The target was the PIN domain protein from Treponema primitia.

Target sequence: MEKVFIDSDIILDVLLYRDPFALPAAELFELGSNSNVQLFTTPVVLANVFYMLRKSFGNDKAKTKLYELRSIIHIVPINEKTVDSGLSSKFSDFEDSLQYFAAKENKITILVTRNTKDYPIKDMAVQTAEEYIKSRTDGTDG

Starting binder sequence: MEKKSDKRRERKRRFFERMMRYLERLLKIVKKRAKKKGSEKSEKLARFLILLMEDYKEAFKKMMKQ

The two are predicted to dock like this:
Amino acid sequence: MEKVFIDSDIILDVLLYRDPFALPAAELFELGSNSNVQLFTTPVVLANVFYMLRKSFGNDKAKTKLYELRSIIHIVPINEKTVDSGLSSKFSDFEDSLQYFAAKENKITILVTRNTKDYPIKDMAVQTAEEYIKSRTDGTDG
Amino acid sequence: MEKKSDKRRERKRRFFERMMRYLERLLKIVKKRAKKKGSEKSEKLARFLILLMEDYKEAFKKMMKQ
């Protein structure tokens, strides 16, 4: 079972149909429905996603979309330890530090994001959705 | 000026068609997996994909009217 962290951009790429990133993001969600991959994110990411969805679809539809999304992804917590780690780090973006430490605290070693430069770290594989999909060779659904 | 707007609309149309074709193929695969394995996760993804496709059709109609 491979645990994969996804950030706000991955989720928004599919939910807001953002060309050309929406297709590989959709493929990633399909992998998460297989028994070999689990997708994770944080409450902070979901809050950001809701904010953006509300702008595009209004409150009711945004909630419905989050409800359905939540049924296919897992949430890792952000607690005092996570916040303290982020505050002590050298990350230039505090929010990115929260995602990194939440993933690390939950033994997630793969982080999928559109902008890999936002996570200049060496103890995780930081990939785009397209890169992650290509790295899983021998897909029969090619 | 109008020509630039027409090019943006055509790019959006081509992407919409590509995305919908892909989502339709994916939904077919996911539904087969849900039936074959009785997978609750595949059923949930199928519902998510249906919602996504329906909302994209509606959003696309609004974009093309503007």

Every structure and outcome here was computed, and no affinity was measured.

With phenylalanine in place of the binder's Leu51 and arginine in place of Lys61, predicted affinity rose sharply. On the second helix, Phe51 lay against the target's Thr64, Lys65 and Glu68, as leucine had, while Arg61 made no lasting contact. The broader ring may have covered that patch better, though neither mutation was tested alone. This variant became the reference.

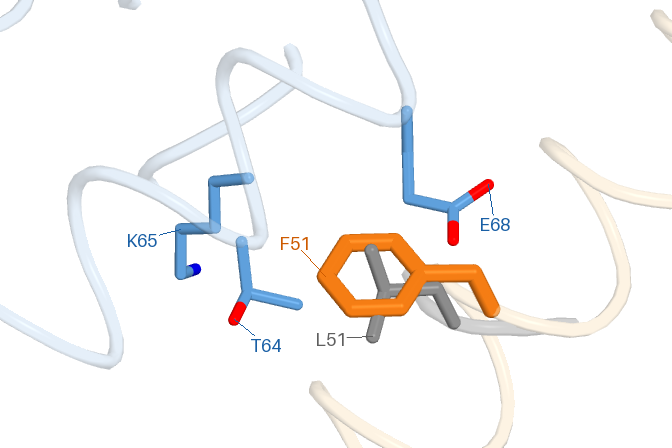
Phenylalanine in place of Leu51 beside Thr64, Lys65 and Glu68, with the old side chain gray, the new one orange and target residues blue. Dashes in these pictures mark polar contacts in a single prediction; the text follows the consensus of the predictions, so the two can differ.

According to the structural model, isoleucine in place of Met19, valine in place of Ile29 and leucine in place of Arg33 greatly decreased binding. On the first helix, Ile19 still met the target's Ala22 and Leu23, but Val29 lost a faint contact with Glu30. Leu33 gave up arginine's salt bridge to Glu30 and hydrogen bonds to Ser33 and Asn34, a possible contributor. The reference stayed.

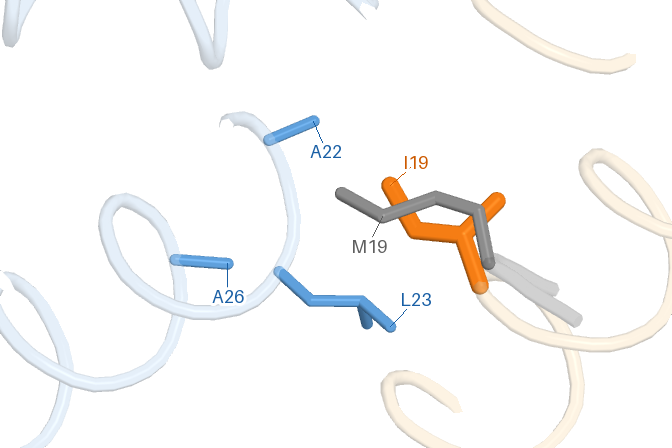
Isoleucine in place of Met19, with the target's Ala22, Leu23 and Ala26.

Next came glutamate in place of Lys31 and glutamine in place of Lys41; predicted binding persisted essentially unchanged. Position 31 had no stable contact either way. Gln41 traded backbone hydrogen bonds with the target's Gly32 and Val37 for one with Ile72, apparently an even exchange. Neither was kept.

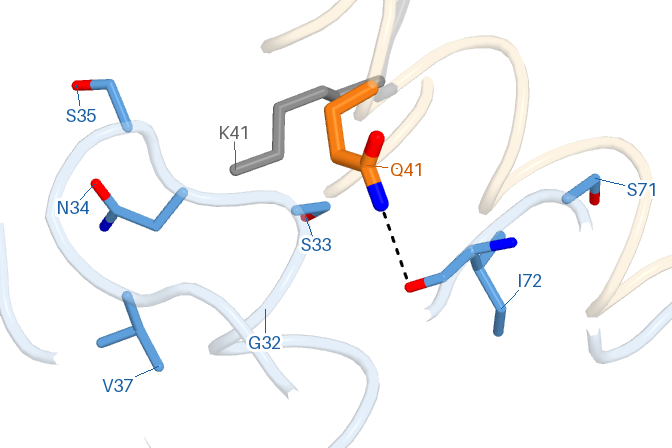
Glutamine in place of Lys41, near the target's Gly32, Ser33, Val37 and Ile72.

With leucine in place of Tyr22, isoleucine in place of Arg33 and tryptophan in place of Phe48, predicted affinity rose. Trp48 kept the target's Leu15, Glu68, Leu69 and Ile72 and also reached Phe29, plausibly filling this largely hydrophobic site better. Leu22 lost a hydrogen bond to the target's Glu27, and Ile33 lost arginine's polar contacts, so those were evidently not essential. All three entered the reference.

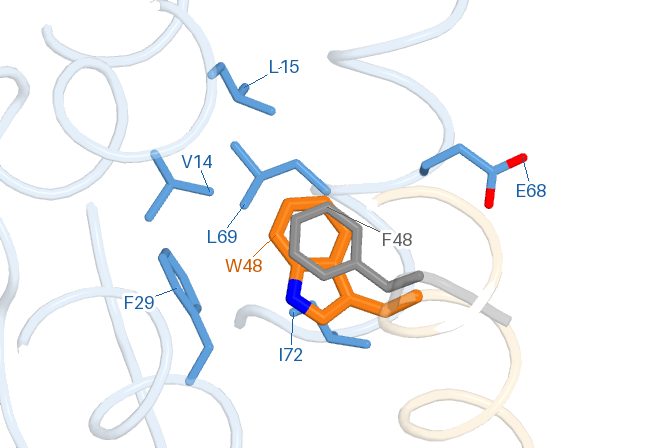
Tryptophan in place of Phe48, among the target's Leu15, Phe29, Glu68, Leu69 and Ile72.

In the model, arginine in place of Lys32 and valine in place of Ala59 greatly decreased binding. Lys32 had made no regular contact, and Ala59 had touched the target's Tyr17. The variant could not be placed reliably on the target, leaving the loss unexplained, and was dropped.

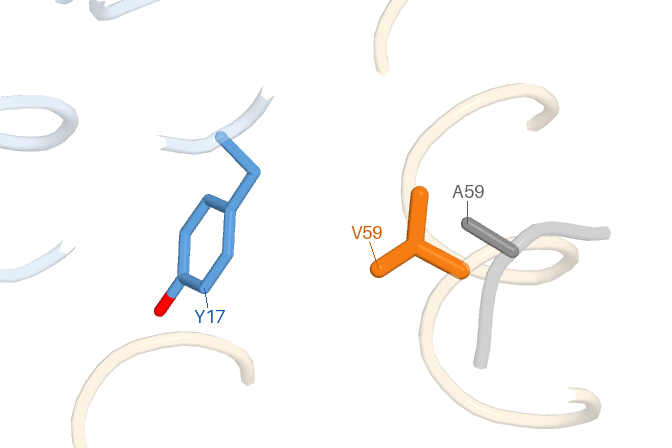
Valine in place of Ala59, beside the target's Tyr17.

Then came phenylalanine in place of Leu45 and lysine in place of Leu52; predicted binding deteriorated badly, with no trustworthy arrangement of the complex. Leu45 had rested against the target's Gly32, Ser33 and Ile72, and Leu52 against Val14. A charge beside that nonpolar valine may have been costly. Both leucines stayed.

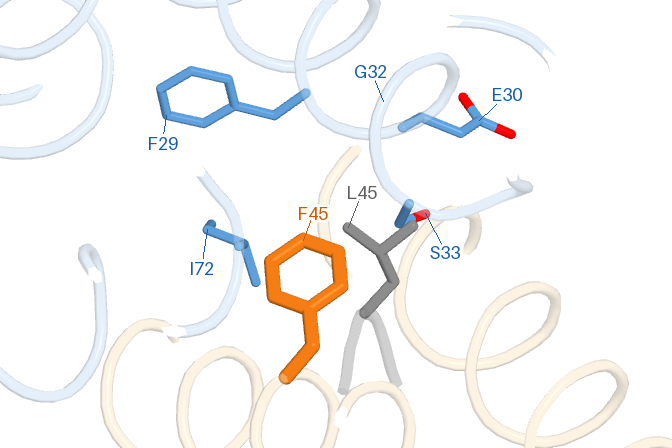
Phenylalanine in place of Leu45, near the target's Gly32, Ser33 and Ile72.

With tyrosine in place of Lys41 and methionine in place of Trp48, predicted affinity fell steeply. Tyr41 exchanged lysine's hydrogen bonds to the target backbone for one at Phe29. Met48 retained the target's Glu68, Leu69 and Ile72 but lost Leu15 and Phe29, suggesting that a slim chain underfilled the site. The reference stood.

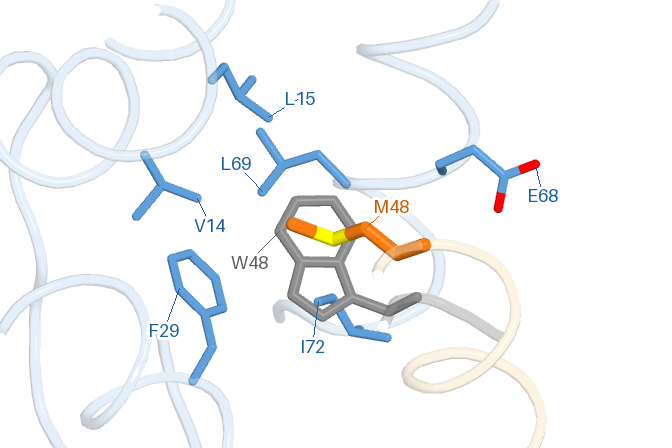
Methionine in place of Trp48, among the target's Leu15, Phe29, Leu69 and Ile72.

According to the model, methionine in place of Lys41 and glutamate in place of Tyr56 greatly decreased binding, leaving the binder's placement uncertain. Methionine's side chain could not replace lysine's hydrogen bonds, and glutamate removed a ring that had contacted the target's Val14 and Tyr17. Either might have mattered, and both were discarded.

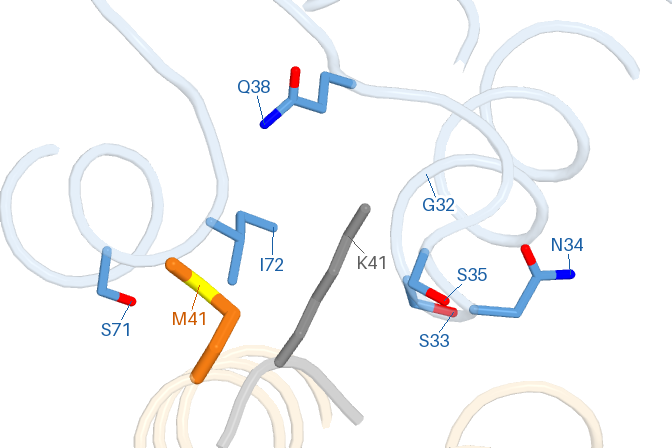
Methionine in place of Lys41, near the target's Gly32, Ser33 and Asn34.

For valine in place of Ile33 and tyrosine in place of Leu45, predicted binding was about level with the reference. Val33 shifted from grazing the target's Ser33 to touching Asn34. Tyr45 added Phe29, Glu30 and a hydrogen bond to the Ile72 backbone, so a ring could fit there, but without evident benefit. Neither was adopted.

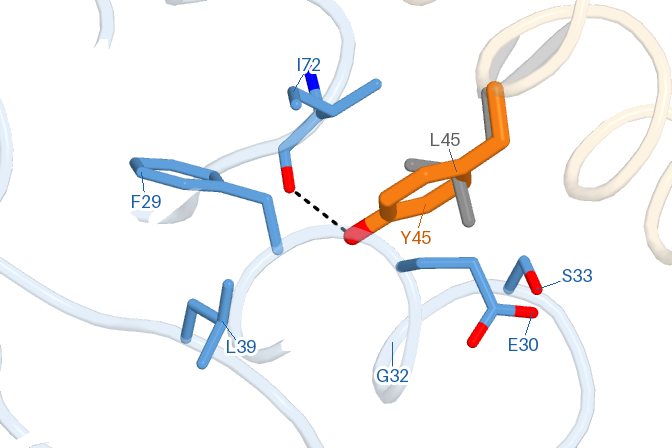
Tyrosine in place of Leu45, with the target's Phe29, Glu30 and Ile72.

With serine in place of Lys41 and tyrosine in place of Phe51, predicted affinity plunged, and no dependable complex emerged. Serine may have been too short to reach the target backbone, or the added hydroxyl may have fitted poorly near the target's Lys65 and Glu68. The reference remained.

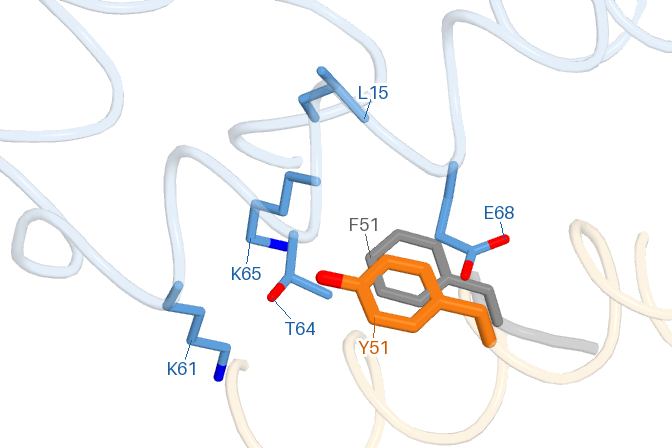
Tyrosine in place of Phe51, beside the target's Thr64, Lys65 and Glu68.

In the model, arginine in place of Ile29 and threonine in place of Val30 increased binding. Where isoleucine had only brushed the target's Glu30, Arg29 formed a salt bridge. Thr30 exchanged valine's contacts with Glu30 and Ser33 for a hydrogen bond to Asn34. Polar partners seemed to suit this polar patch, and the pair joined the reference.

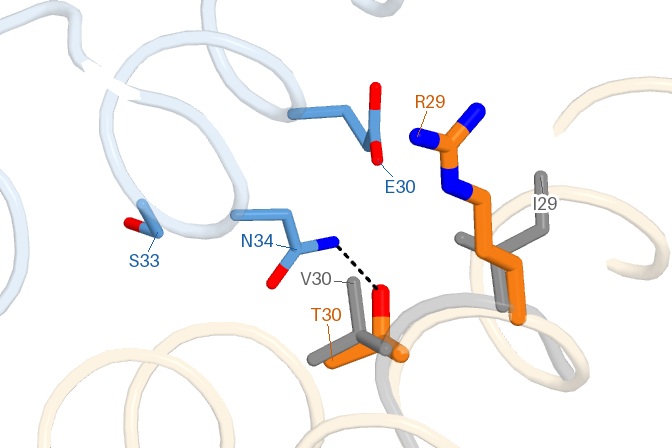
Arginine in place of Ile29 and threonine in place of Val30, facing the target's Glu30, Ser33 and Asn34.

Next were tyrosine in place of Phe15, glutamine in place of Lys41 and arginine in place of Lys44; predicted binding deteriorated sharply. Tyr15 gained a hydrogen bond to the target's Ala22 backbone but lost its Arg18. Gln41 still touched the target's Ser33, and Arg44 added a hydrogen bond to the Ser71 backbone. With glutamine tolerated earlier, suspicion fell on the other mutations. None was kept.

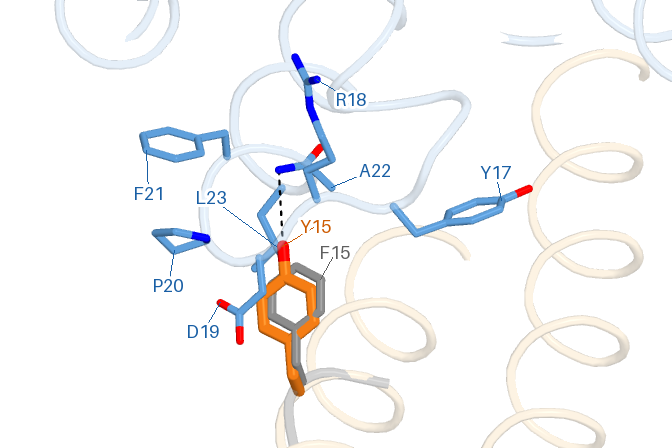
Tyrosine in place of Phe15, along the target's Arg18, Asp19, Pro20, Ala22 and Leu23.

With isoleucine in place of Leu45 and arginine in place of Phe51, predicted affinity held roughly steady. Ile45 left the target's Glu30 and reached Gly32 and Ile72. Arg51 lost Thr64 and Lys65 but formed a salt bridge with Glu68, perhaps compensating for the missing ring. The reference was retained.

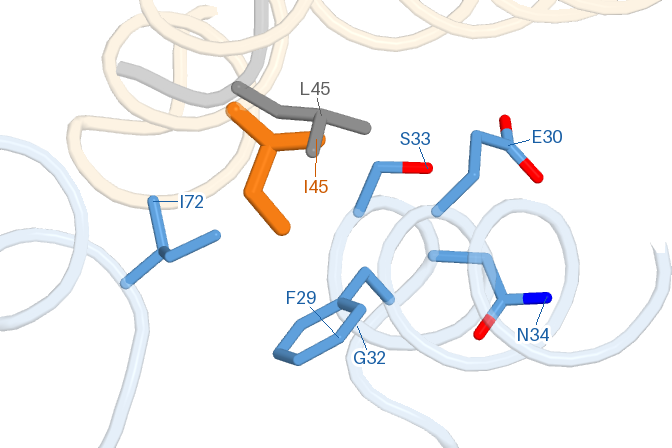
Isoleucine in place of Leu45, near the target's Gly32, Ser33 and Ile72.

According to the model, tyrosine in place of Phe15, lysine in place of Arg18 and histidine in place of Ala59 greatly decreased binding. Lys18 met the target's Leu23 and His59 its Tyr17, but Tyr15 lost the target's Arg18 and Ala22. This second setback with tyrosine suggested, without proving, that its hydroxyl disturbed the ring's fit. All were dropped.

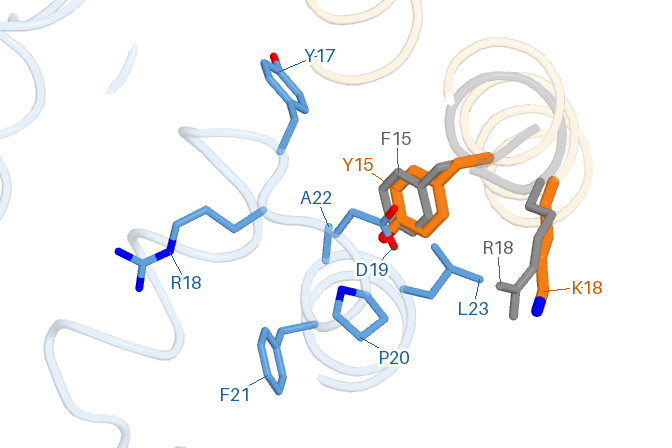
Tyrosine in place of Phe15 and lysine in place of Arg18, near the target's Arg18, Pro20, Ala22 and Leu23.

For alanine in place of Ser42 and valine in place of Ala59, predicted binding stayed much the same. Ala42 lost a hydrogen bond to the target's Asn34, while Val59 gained contact with Tyr17 and Phe57. Valine was tolerable here, so its earlier setback may have reflected the accompanying Arg32 or the different reference. Neither mutation went forward.

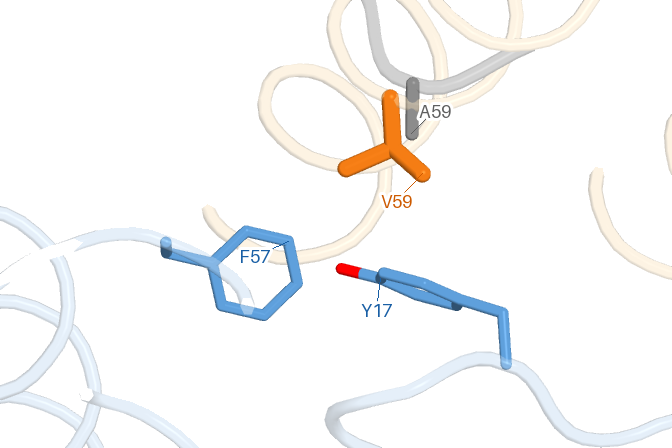
Valine in place of Ala59, beside the target's Tyr17 and Phe57.

With glutamine in place of Arg29, methionine in place of Leu45 and isoleucine in place of Tyr56, predicted affinity fell. Met45 touched more of the target, and Ile56 stayed against its Tyr17. However, Gln29 lost the salt bridge to the target's Glu30, and the binder's Phe15 lost several neighbours, either of which could have contributed. The reference held.

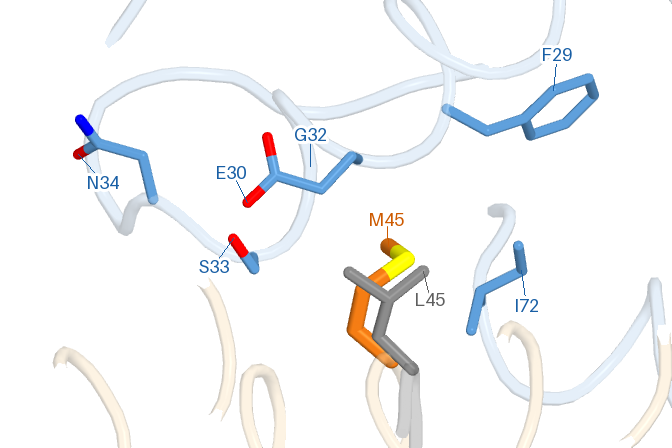
Methionine in place of Leu45, with the target's Phe29, Glu30, Gly32, Ser33 and Ile72.

In the model, glutamine in place of Lys41 and valine in place of Ala59 left binding largely unaffected. Gln41 slipped from the target's Ser33 to a glancing contact with Gly32, and Val59 again reached Tyr17 and Phe57 without apparent gain. Neither was retained.

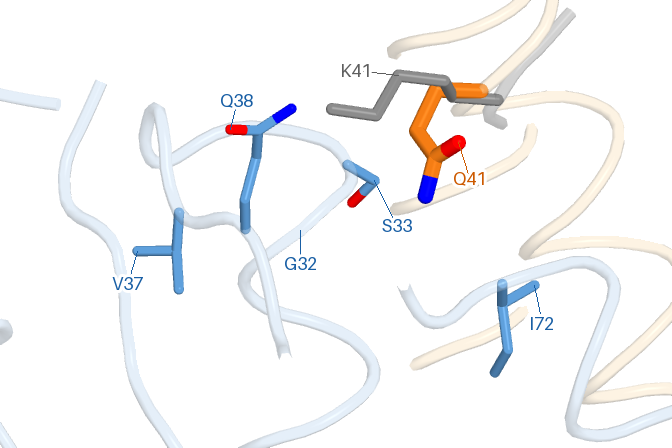
Glutamine in place of Lys41, near the target's Gly32, Ser33 and Val37.

The best design overall therefore carried Leu22, Arg29, Thr30, Ile33, Trp48, Phe51 and Arg61. Its interface was modelled with confidence, and its predicted binding far exceeded that of the starting binder.

Final binder sequence: MEKKSDKRRERKRRFFERMMRLLERLLKRTKKIAKKKGSEKSEKLARWLIFLMEDYKEAFRKMMKQ

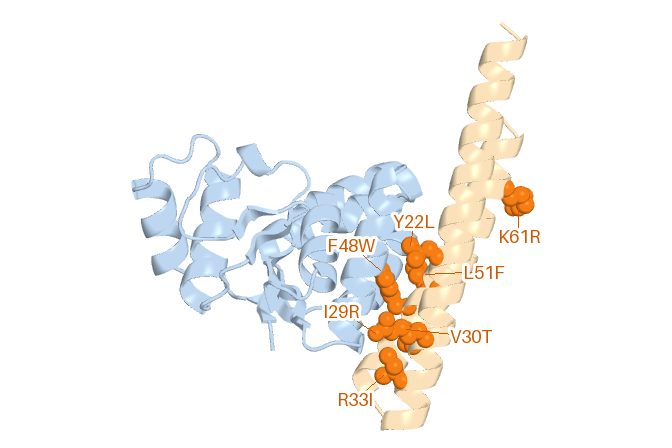
The final complex, with the target pale blue, the binder pale orange and side chains differing from the start as orange spheres.

Although mutations always came in groups, the predictions favored a recognizable pattern. On the binder's first helix, Phe15 lay along the target's Arg18 to Leu23, followed by nonpolar Met19, Leu22 and Leu26. Further along, the preference turned polar, with Arg29 pairing with the target's Glu30 and Thr30 hydrogen bonding to Asn34.

On the second helix, the predictions favored a large aromatic at position 48, where tryptophan met the target's Val14, Phe29, Leu69 and Ile72. Position 51 accepted phenylalanine or arginine beside the target's Glu68. Leu52, Asp55 and Tyr56 gathered around the target's Tyr17, with Asp55 also pairing with its Lys65. Position 41 appeared to suit long polar side chains, while position 45 tolerated varied hydrophobic shapes.

The predictions argued most consistently against tyrosine at position 15 and, more tentatively, against shrinking Trp48, removing the charge at 29, or introducing lysine at 52 or glutamate at 56. Extra contacts alone did not guarantee better predicted binding.